# Side-chain changes in a minibinder against a molybdopterin synthase sulfur carrier subunit

The target, the molybdopterin synthase sulfur carrier subunit of a Myxococcales bacterium: MVEGRFGVQTPFQTLSSDSRLMGIEVLLFGPLAESFGAECLRMDYVEGMRCADLHAQLHQLRPDLSSLLDSCRWAQNHRFVSLDSLVMRTDELAVIPPVAGG

The starting design, a 92-residue minibinder: SEEEVREQIERFKNLLLLLIPGLSDEDVERIREFVEEHGGDGADEFLDGFRELVYEIIDSLDLSPGTKKTLKSYLRDLVRYYRRKIKKAEAQ

This is the structural model for those sequences.
């Protein structure tokens, strides 16, 4: 009932074809994807931003997920990167929660 | 376009190779060969078969049941994402 009668409206859950021209996609996995209700978010892109800026925006959007977000690694163009990595508009980014080792 | 489809499939493959710990050279080659043989089959056919291959590989790894479940959950998220990307690329 609660999950079906309304959506939690956040600016990151609204996607349109025009939004991809104004932002950057961030792939979400597991508990992040479940919590946001989507496997990706379109976020605002600003020239010169780093992964740390997007990470901070996710914390501001969902402070209830702060611990989960802090446990995640960032991938940029299919390589794990530090939060200091510079983001280009054409990059494909992913926020990956821990995968427990074997 | 065909070129854009190949690009999306290659991105999906490379992200899987990053995410899955403990892949043998043989497993990596099985993934590459599947992409080469089936990458032109269309989004739904390719992705259904690719997911089944990767599930089989994950199940064969020396990982805890919880880790295998987590990896399969991440694969499901990737399949949903790349299904849309590949279909969009096919339409262009």
């Amino acid at each position: 009932m609660v999950e079906g009668r309304f959506g939690v409206q956040t600016p990151f859950q609204t996607l349109s074809s025009d939004s991809r021209l104004m932002g950057i996609e961030v792939l979400l996995f597991g508990p992040l994807a479940e919590s946001f209700g989507a496997e990706c978010l379109r976020m605002d892109y600003v020239e010169g931003m780093r992964c740390a800026d997007l990470h901070a925006q996710l914390h501001q959007l969902r402070p209830d997920l702060s611990s989960l977000l802090d446990s995640c690694r960032w991938a940029q163009n299919h390589r794990f990167v530090s939060l200091d990595s510079l983001v280009m508009r054409t990059d494909e980014l992913a926020v990956i929660p821990p995968v427990a080792g074997g | 376009s065909e070129e854009e489809v190949r690009e999306q499939i290659e991105r999906f493959k490379n992200l899987l190779l990053l995410l899955i710990p403990g892949l043998s050279d043989e497993d990596v080659e099985r993934i590459r060969e599947f992409v080469e043989e089936h990458g032109g089959d269309g989004a739904d056919e390719f992705l259904d078969g690719f997911r089944e291959l990767v599930y089989e590989i994950i199940d064969s790894l020396d990982l805890s049941p919880g880790t295998k479940k987590t990896l399969k959950s991440y694969l499901r998220d990737l399949v949903r994402y790349y299904r849309r990307k590949i279909k969009k690329a096919e339409a262009q």

The site has a nonpolar stretch made of target Leu27, Phe29, Ile96, Pro97 and Val99, with His78, Arg79 and Phe80 in a nearby loop and acidic Glu25, Glu39 and Glu92 around it. The binder meets it mainly with helices 1 and 4. Every structure and binding effect described here is computed, not measured. Each variant is made from the best design so far, the working design, and compared with it.

1. L15E + L78A. Binder Leu15, in helix 1, grazes target Leu27, Phe29 and His78, while Leu78, in helix 4, rests against Phe29. Predicted affinity decreases sharply, and the complex cannot be modelled reliably. A charge beside nonpolar residues and a shortened side chain at Phe29 could each be responsible.

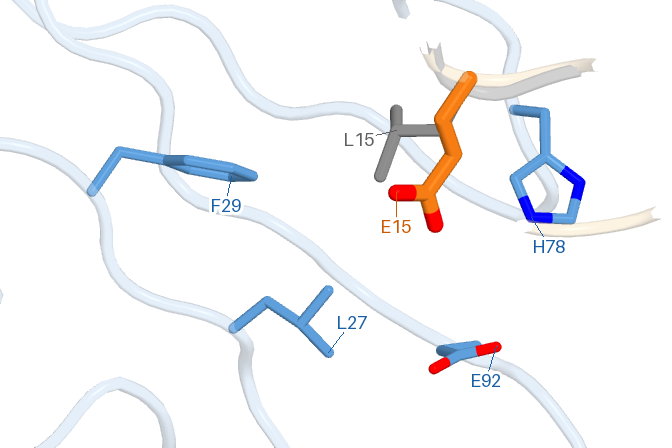
L15E laid onto the starting pose near target Leu27, Phe29, His78 and Glu92, with the old side chain gray, the new one orange and target residues blue. Each close-up shows one of several predicted models, with close polar atoms joined by dashes; the discussion ignores those that don't recur across predictions.

2. Y74M. Binder Tyr74, in helix 4, lies against target Phe29, Gly30, Pro97 and Val99 and hydrogen-bonds to the backbone of Pro97 and Pro98. The variant ranks worse. Methionine keeps only Phe29, suggesting that a flexible chain covers this surface less well than a broad ring.

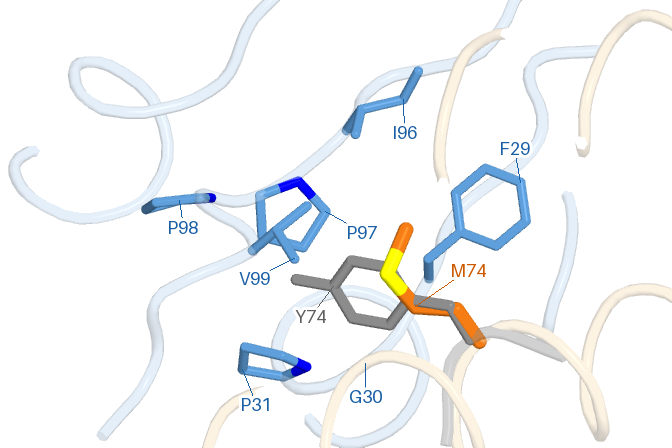
Y74M with target Phe29, Gly30, Pro97 and Val99.

3. L18I + Y81L. In helix 1, Leu18 touches target His78, Arg79 and Phe80. In helix 4, Tyr81 hydrogen-bonds to target Glu25 and contacts Leu27, Glu39 and Cys40. Predicted affinity is lower. Isoleucine loses Arg79, and the shorter, hydroxyl-free Leu81 retains only Leu27. Either loss may matter.

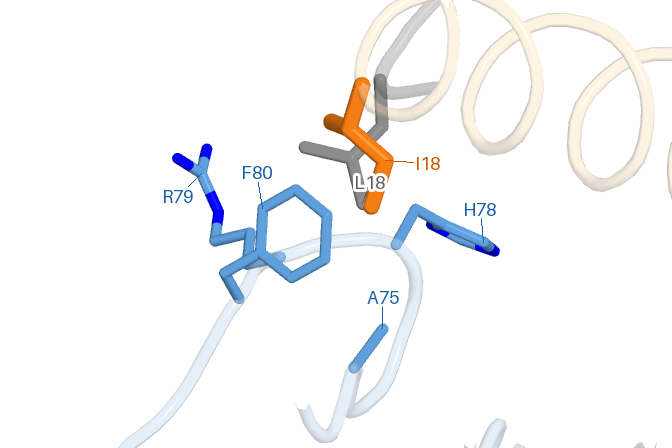
L18I with target His78, Arg79 and Phe80.

4. L63E + T67S. Binder Leu63, in a loop, touches target Gly102, and Thr67, in helix 4, hydrogen-bonds to the backbone of target Ala100. The pair is predicted to be neutral. Glu63 finds no lasting partner and Ser67 only brushes target Val99 and Ala100, so the original contacts at this edge probably contribute little.

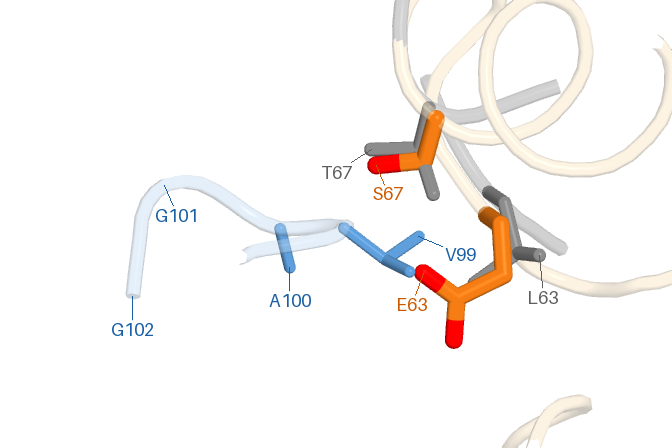
L63E + T67S with target residues Val99 to Gly102.

5. Y74H. This replaces the tyrosine that spans target Phe29, Gly30, Pro97 and Val99. Predicted affinity is much lower. Histidine reaches only Phe29 and makes neither backbone hydrogen bond. Its ring is probably too small and polar for this patch.

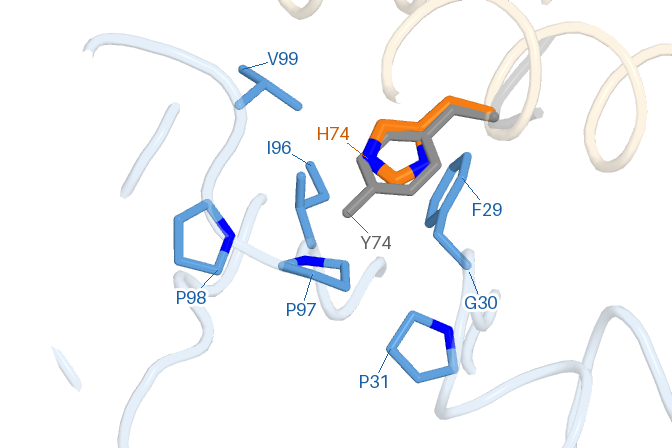
Y74H with target Phe29, Gly30, Pro97 and Val99.

6. L18Y + Y81Q. Binder Leu18 sits against the target's His78 loop, and Tyr81 links target Glu25 with Leu27 and Cys40. The variant ranks far worse and yields no trustworthy model of the complex. Tyrosine may crowd the loop, and glutamine lacks the ring's nonpolar face, but these effects cannot be separated.

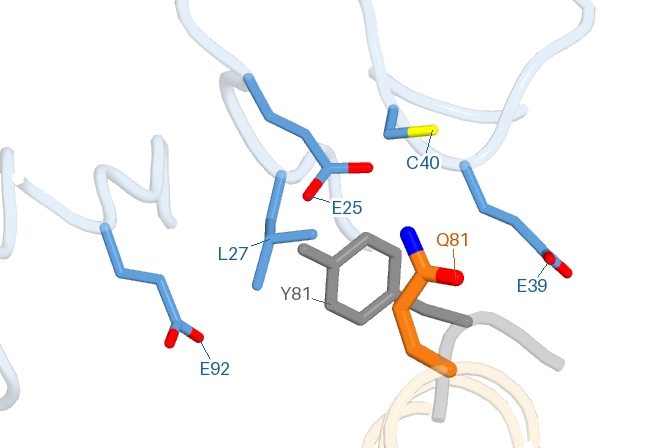
Y81Q with target Glu25, Leu27, Glu39 and Cys40.

7. L15M + L18G. Both leucines are in helix 1, Leu15 lightly touching target Leu27, Phe29 and His78, and Leu18 contacting His78 through Phe80. The pair is predicted to be strongly deleterious. Met15 skims target His78 and Ala94, Gly18 hardly reaches Phe80, and binder Leu19 loses Phe29. Glycine removes packing surface and may loosen the helix, though methionine could share the blame.

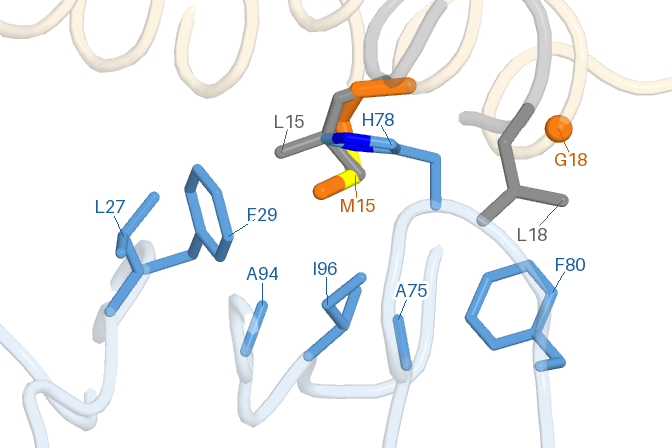
L15M + L18G with target Leu27, Phe29, His78, Phe80 and Ala94.

8. D62N. Asp62 lies in a binder loop and has no persistent contact with the target. Predicted affinity is essentially unchanged. Asparagine also stays clear, and a new salt bridge from binder Arg80 to target Glu39 brings no evident gain.

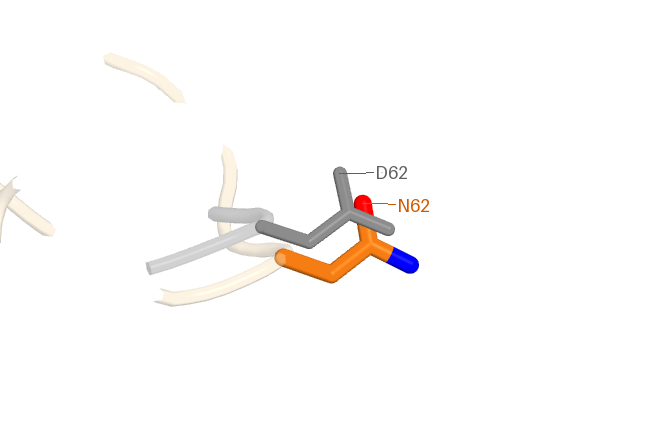
D62N, with no target residue close enough to draw.

9. L47A + Y74F. Leu47, in helix 3, is away from the interface, while Tyr74 covers target Phe29, Gly30, Pro97 and Val99 and bonds to the nearby backbone. Predicted affinity increases, and this becomes the working design. Phenylalanine keeps the packing without the hydrogen bonds, so the ring seems to matter more than the hydroxyl. Ala47 makes no target contact, yet an indirect contribution cannot be excluded. Target Glu92 trades binder Arg11's salt bridge for a hydrogen bond from Tyr82, but it also does so in lower-ranked variants.

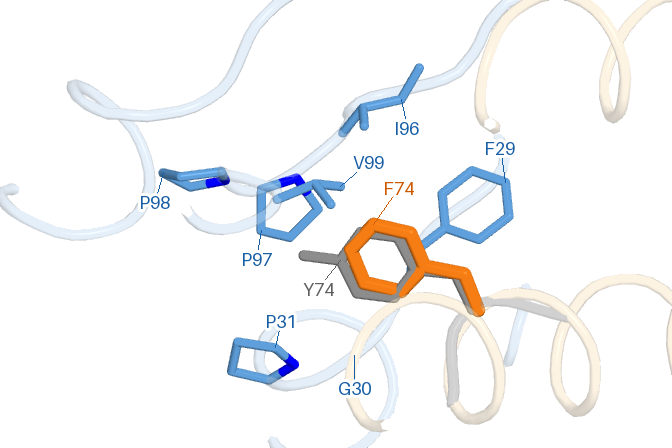
Y74F with target Phe29, Gly30, Pro97 and Val99.

10. L15P. Binder Leu15 now makes glancing contact with target Leu27, Phe29, His78 and Glu92. There is a large drop in predicted affinity. Proline contacts only His78, and since it cannot donate a backbone hydrogen bond, it may also distort helix 1.

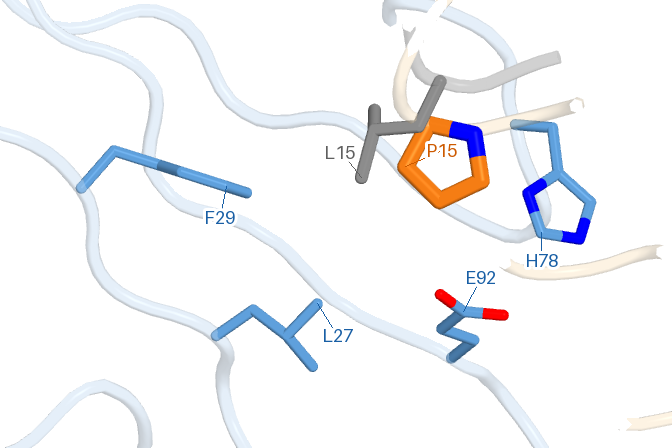
L15P with target Leu27, Phe29, His78 and Glu92.

11. N14G + L18V. Binder Asn14 leans on target His78, and Leu18, a helical turn along, meets His78, Arg79 and Phe80. The variant ranks worse. Glycine keeps just a faint contact with His78, and valine loses Arg79, so helix 1 appears to hold this loop less closely.

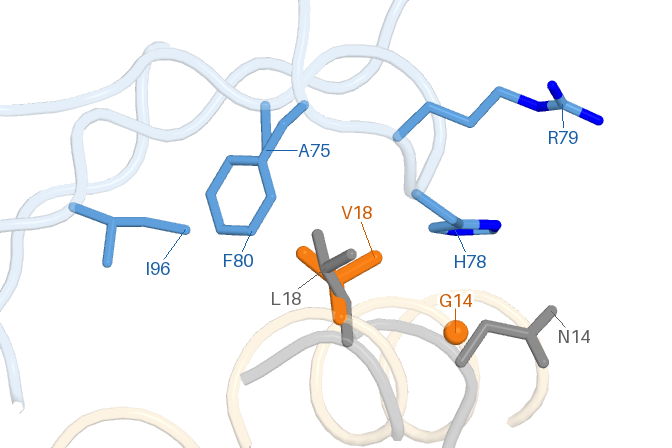
N14G + L18V with target His78, Arg79 and Phe80.

12. L18V. The same leucine against the target's His78 loop is changed alone, with Asn14 retained. Predicted affinity decreases steeply. Valine, like isoleucine, keeps target His78 and Phe80 but misses Arg79, suggesting that leucine's shape fits better than a β-branched one. The contacts do not explain why the penalty is smaller alongside N14G.

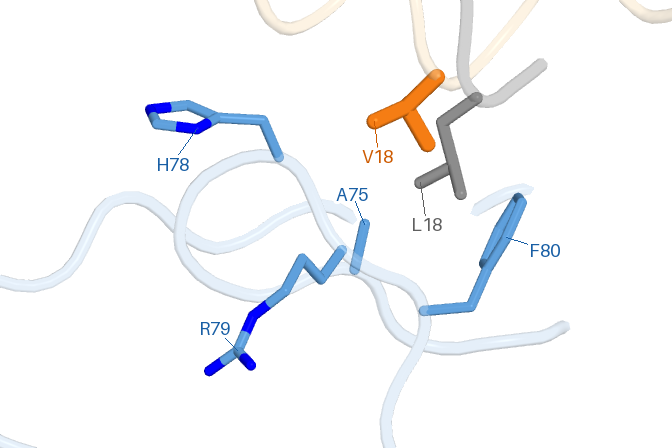
L18V with target Ala75, His78, Arg79 and Phe80.

13. L15H + L18H. These helix 1 leucines flank target His78, with Leu15 also near Phe29 and Leu18 against Phe80. The double change is predicted to be highly deleterious, and no dependable binding mode emerges. Polar rings are probably poor substitutes for aliphatic packing here.

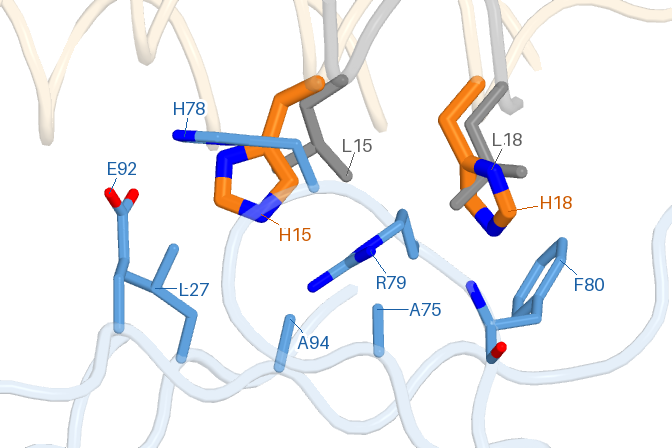
L15H + L18H with target Leu27, His78, Arg79 and Phe80.

14. T67M + T70M. Both helix 4 threonines touch target Val99, and Thr67 also hydrogen-bonds to the Ala100 backbone. The variant ranks much worse. Met67 contacts Val99 and Ala100 without that bond, while Met70 only grazes target Pro31, Pro98 and Val99. Since variant 4 tolerates losing the bond, extra bulk or weaker packing at position 70 is the likelier cause.

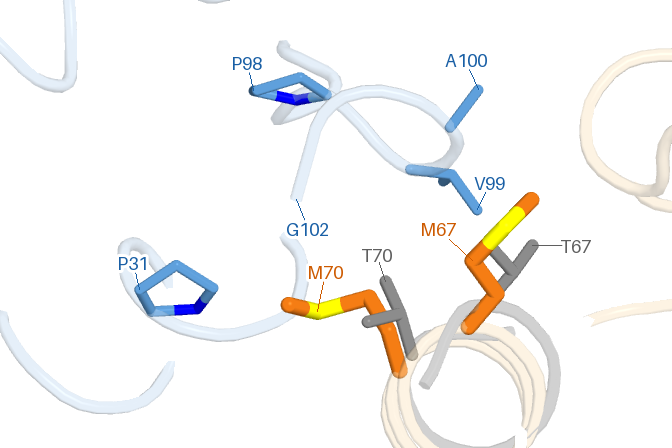
T67M + T70M with target Pro31, Pro98, Val99 and Ala100.

15. K85Y. Binder Lys85, in helix 4, forms a salt bridge with target Glu25. Predicted affinity is lower. Tyrosine makes no sustained target contact, and binder Tyr82 loses its bond to target Glu92. Despite some new helix 1 contacts, this acidic edge appears to prefer a positive charge.

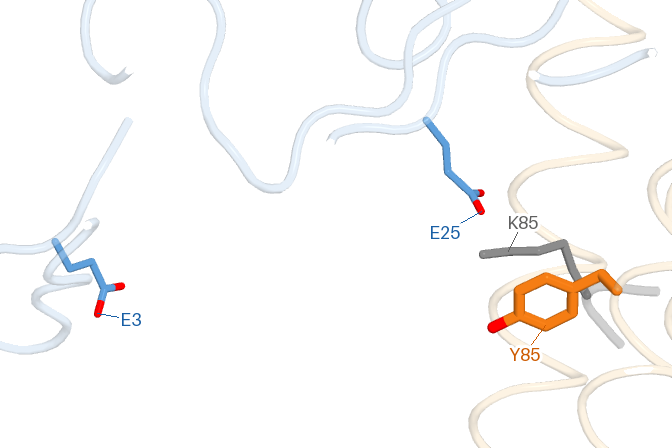
K85Y with target Glu3 and Glu25.

16. F74M + D77N. Binder Phe74 covers target Phe29, Gly30, Pro97 and Val99. Asp77, also in helix 4, touches Phe29 and hydrogen-bonds to the Gly30 backbone, close to the like charge of target Glu39. Predicted affinity falls markedly. Met74 keeps only Phe29 and Val99, Asn77 loses the hydrogen bond, and binder Leu19 loses Phe29. Any relief of repulsion seems outweighed, and variant 2 suggests that methionine carries part of the cost.

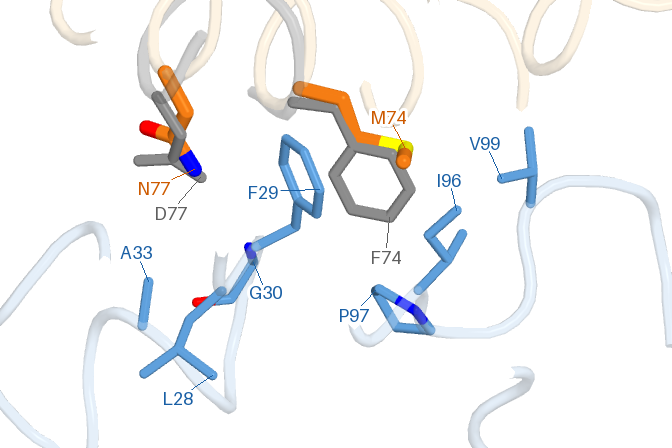
F74M + D77N with target Phe29, Gly30, Pro97 and Val99.

17. L71Y. Binder Leu71, in helix 4, rests on target Val99. The change is predicted to be beneficial and is carried into the working design. Tyrosine keeps that contact, while binder Phe74 gains target Ile96 and binder Arg76 forms a salt bridge with target Glu34. The larger ring may seat helix 4 more favorably, as it gains no new partner itself.

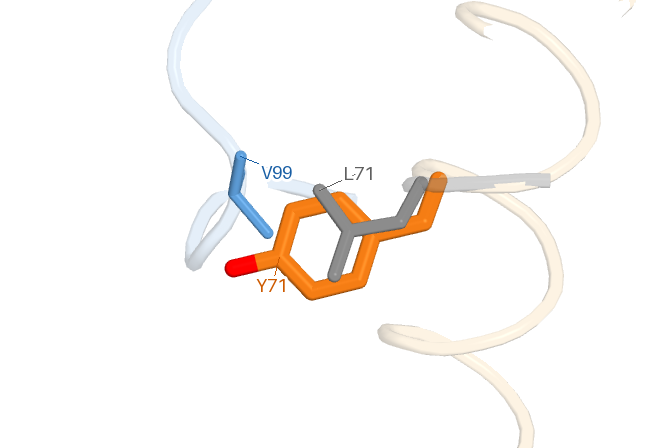
L71Y with target Val99.

18. F74L + R84W. Binder Phe74 now contacts target Phe29, Gly30, Ile96, Pro97 and Val99, and Arg84, further along helix 4, pairs with target Glu39. The variant ranks far worse. Leucine retains only Phe29 and Pro97, tryptophan trades the salt bridge for contact with target Phe12, and binder Arg76 loses target Glu34. Reduced nonpolar coverage and lost charge pairs probably both contribute.

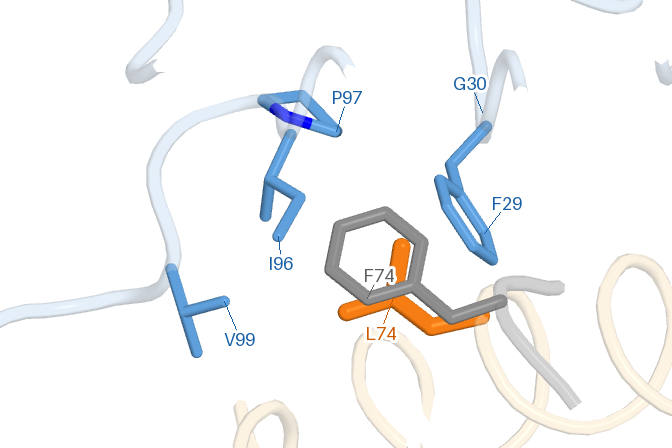
F74L with target Phe29, Gly30, Ile96, Pro97 and Val99.

19. Y81K. Binder Tyr81 hydrogen-bonds to target Glu25 and lies against Leu27 and Cys40. Predicted affinity is far lower. Lysine touches target Leu27, Phe29 and Glu39 and bonds to the backbone of Leu28 and Glu39, but leaves Glu25 and Cys40. As with leucine and glutamine, the likely problem is that it cannot supply both a flat nonpolar face and a well-placed hydroxyl.

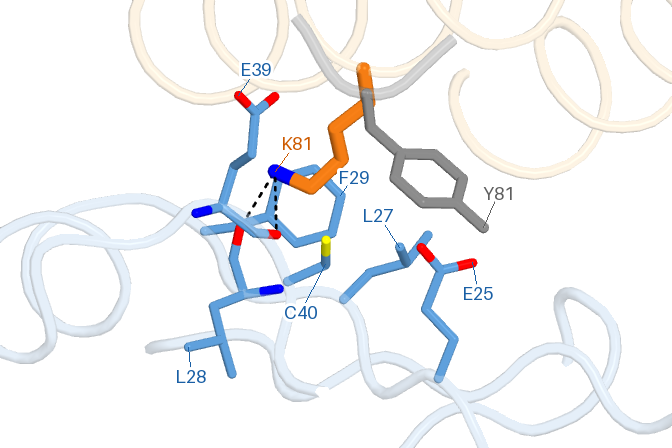
Y81K with target Glu25, Leu27, Leu28, Glu39 and Cys40.

The best design overall is variant 17, carrying L47A + L71Y + Y74F. It ranks far better than the start, and its interface is predicted with confidence.

Its sequence: SEEEVREQIERFKNLLLLLIPGLSDEDVERIREFVEEHGGDGADEFADGFRELVYEIIDSLDLSPGTKKTYKSFLRDLVRYYRRKIKKAEAQ

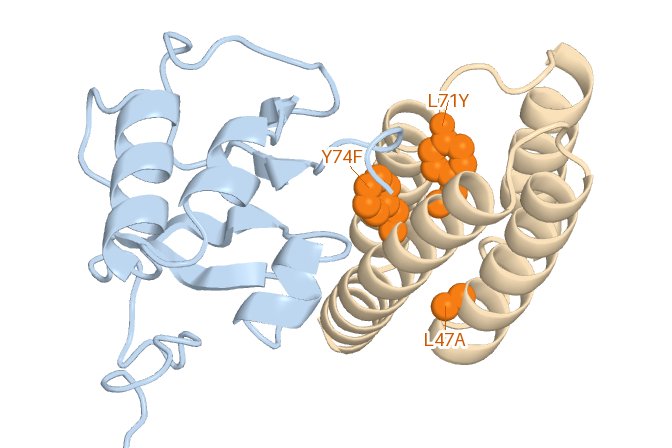
The final complex, target pale blue and binder pale orange, with side chains that differ from the start as orange spheres.

For this target, the predictions favor a nonpolar center built around its Phe29, Ile96, Pro97 and Val99. Binder position 74 suits a large aromatic ring, with phenylalanine in the best design and tyrosine at 71 beside Val99. Leucines at 15, 19 and 78 surround target Phe29, although 19 is never varied and 78 never alone. Position 18 favors leucine against the target's His78 loop, and position 81 favors tyrosine, reaching from target Leu27 to Glu25.

At the rim, the predictions favor binder Lys85 opposite target Glu25. With less direct support, they also favor binder Arg84 and Arg76 opposite target Glu39 and Glu34, and binder Asp77 at the target's Gly30 backbone. Binder loop positions 62 and 63 appear tolerant. They disfavor smaller or more flexible residues at 74 and 81, valine at 18, proline at 15, polar replacements for the helix 1 leucines, and methionines together at 67 and 70.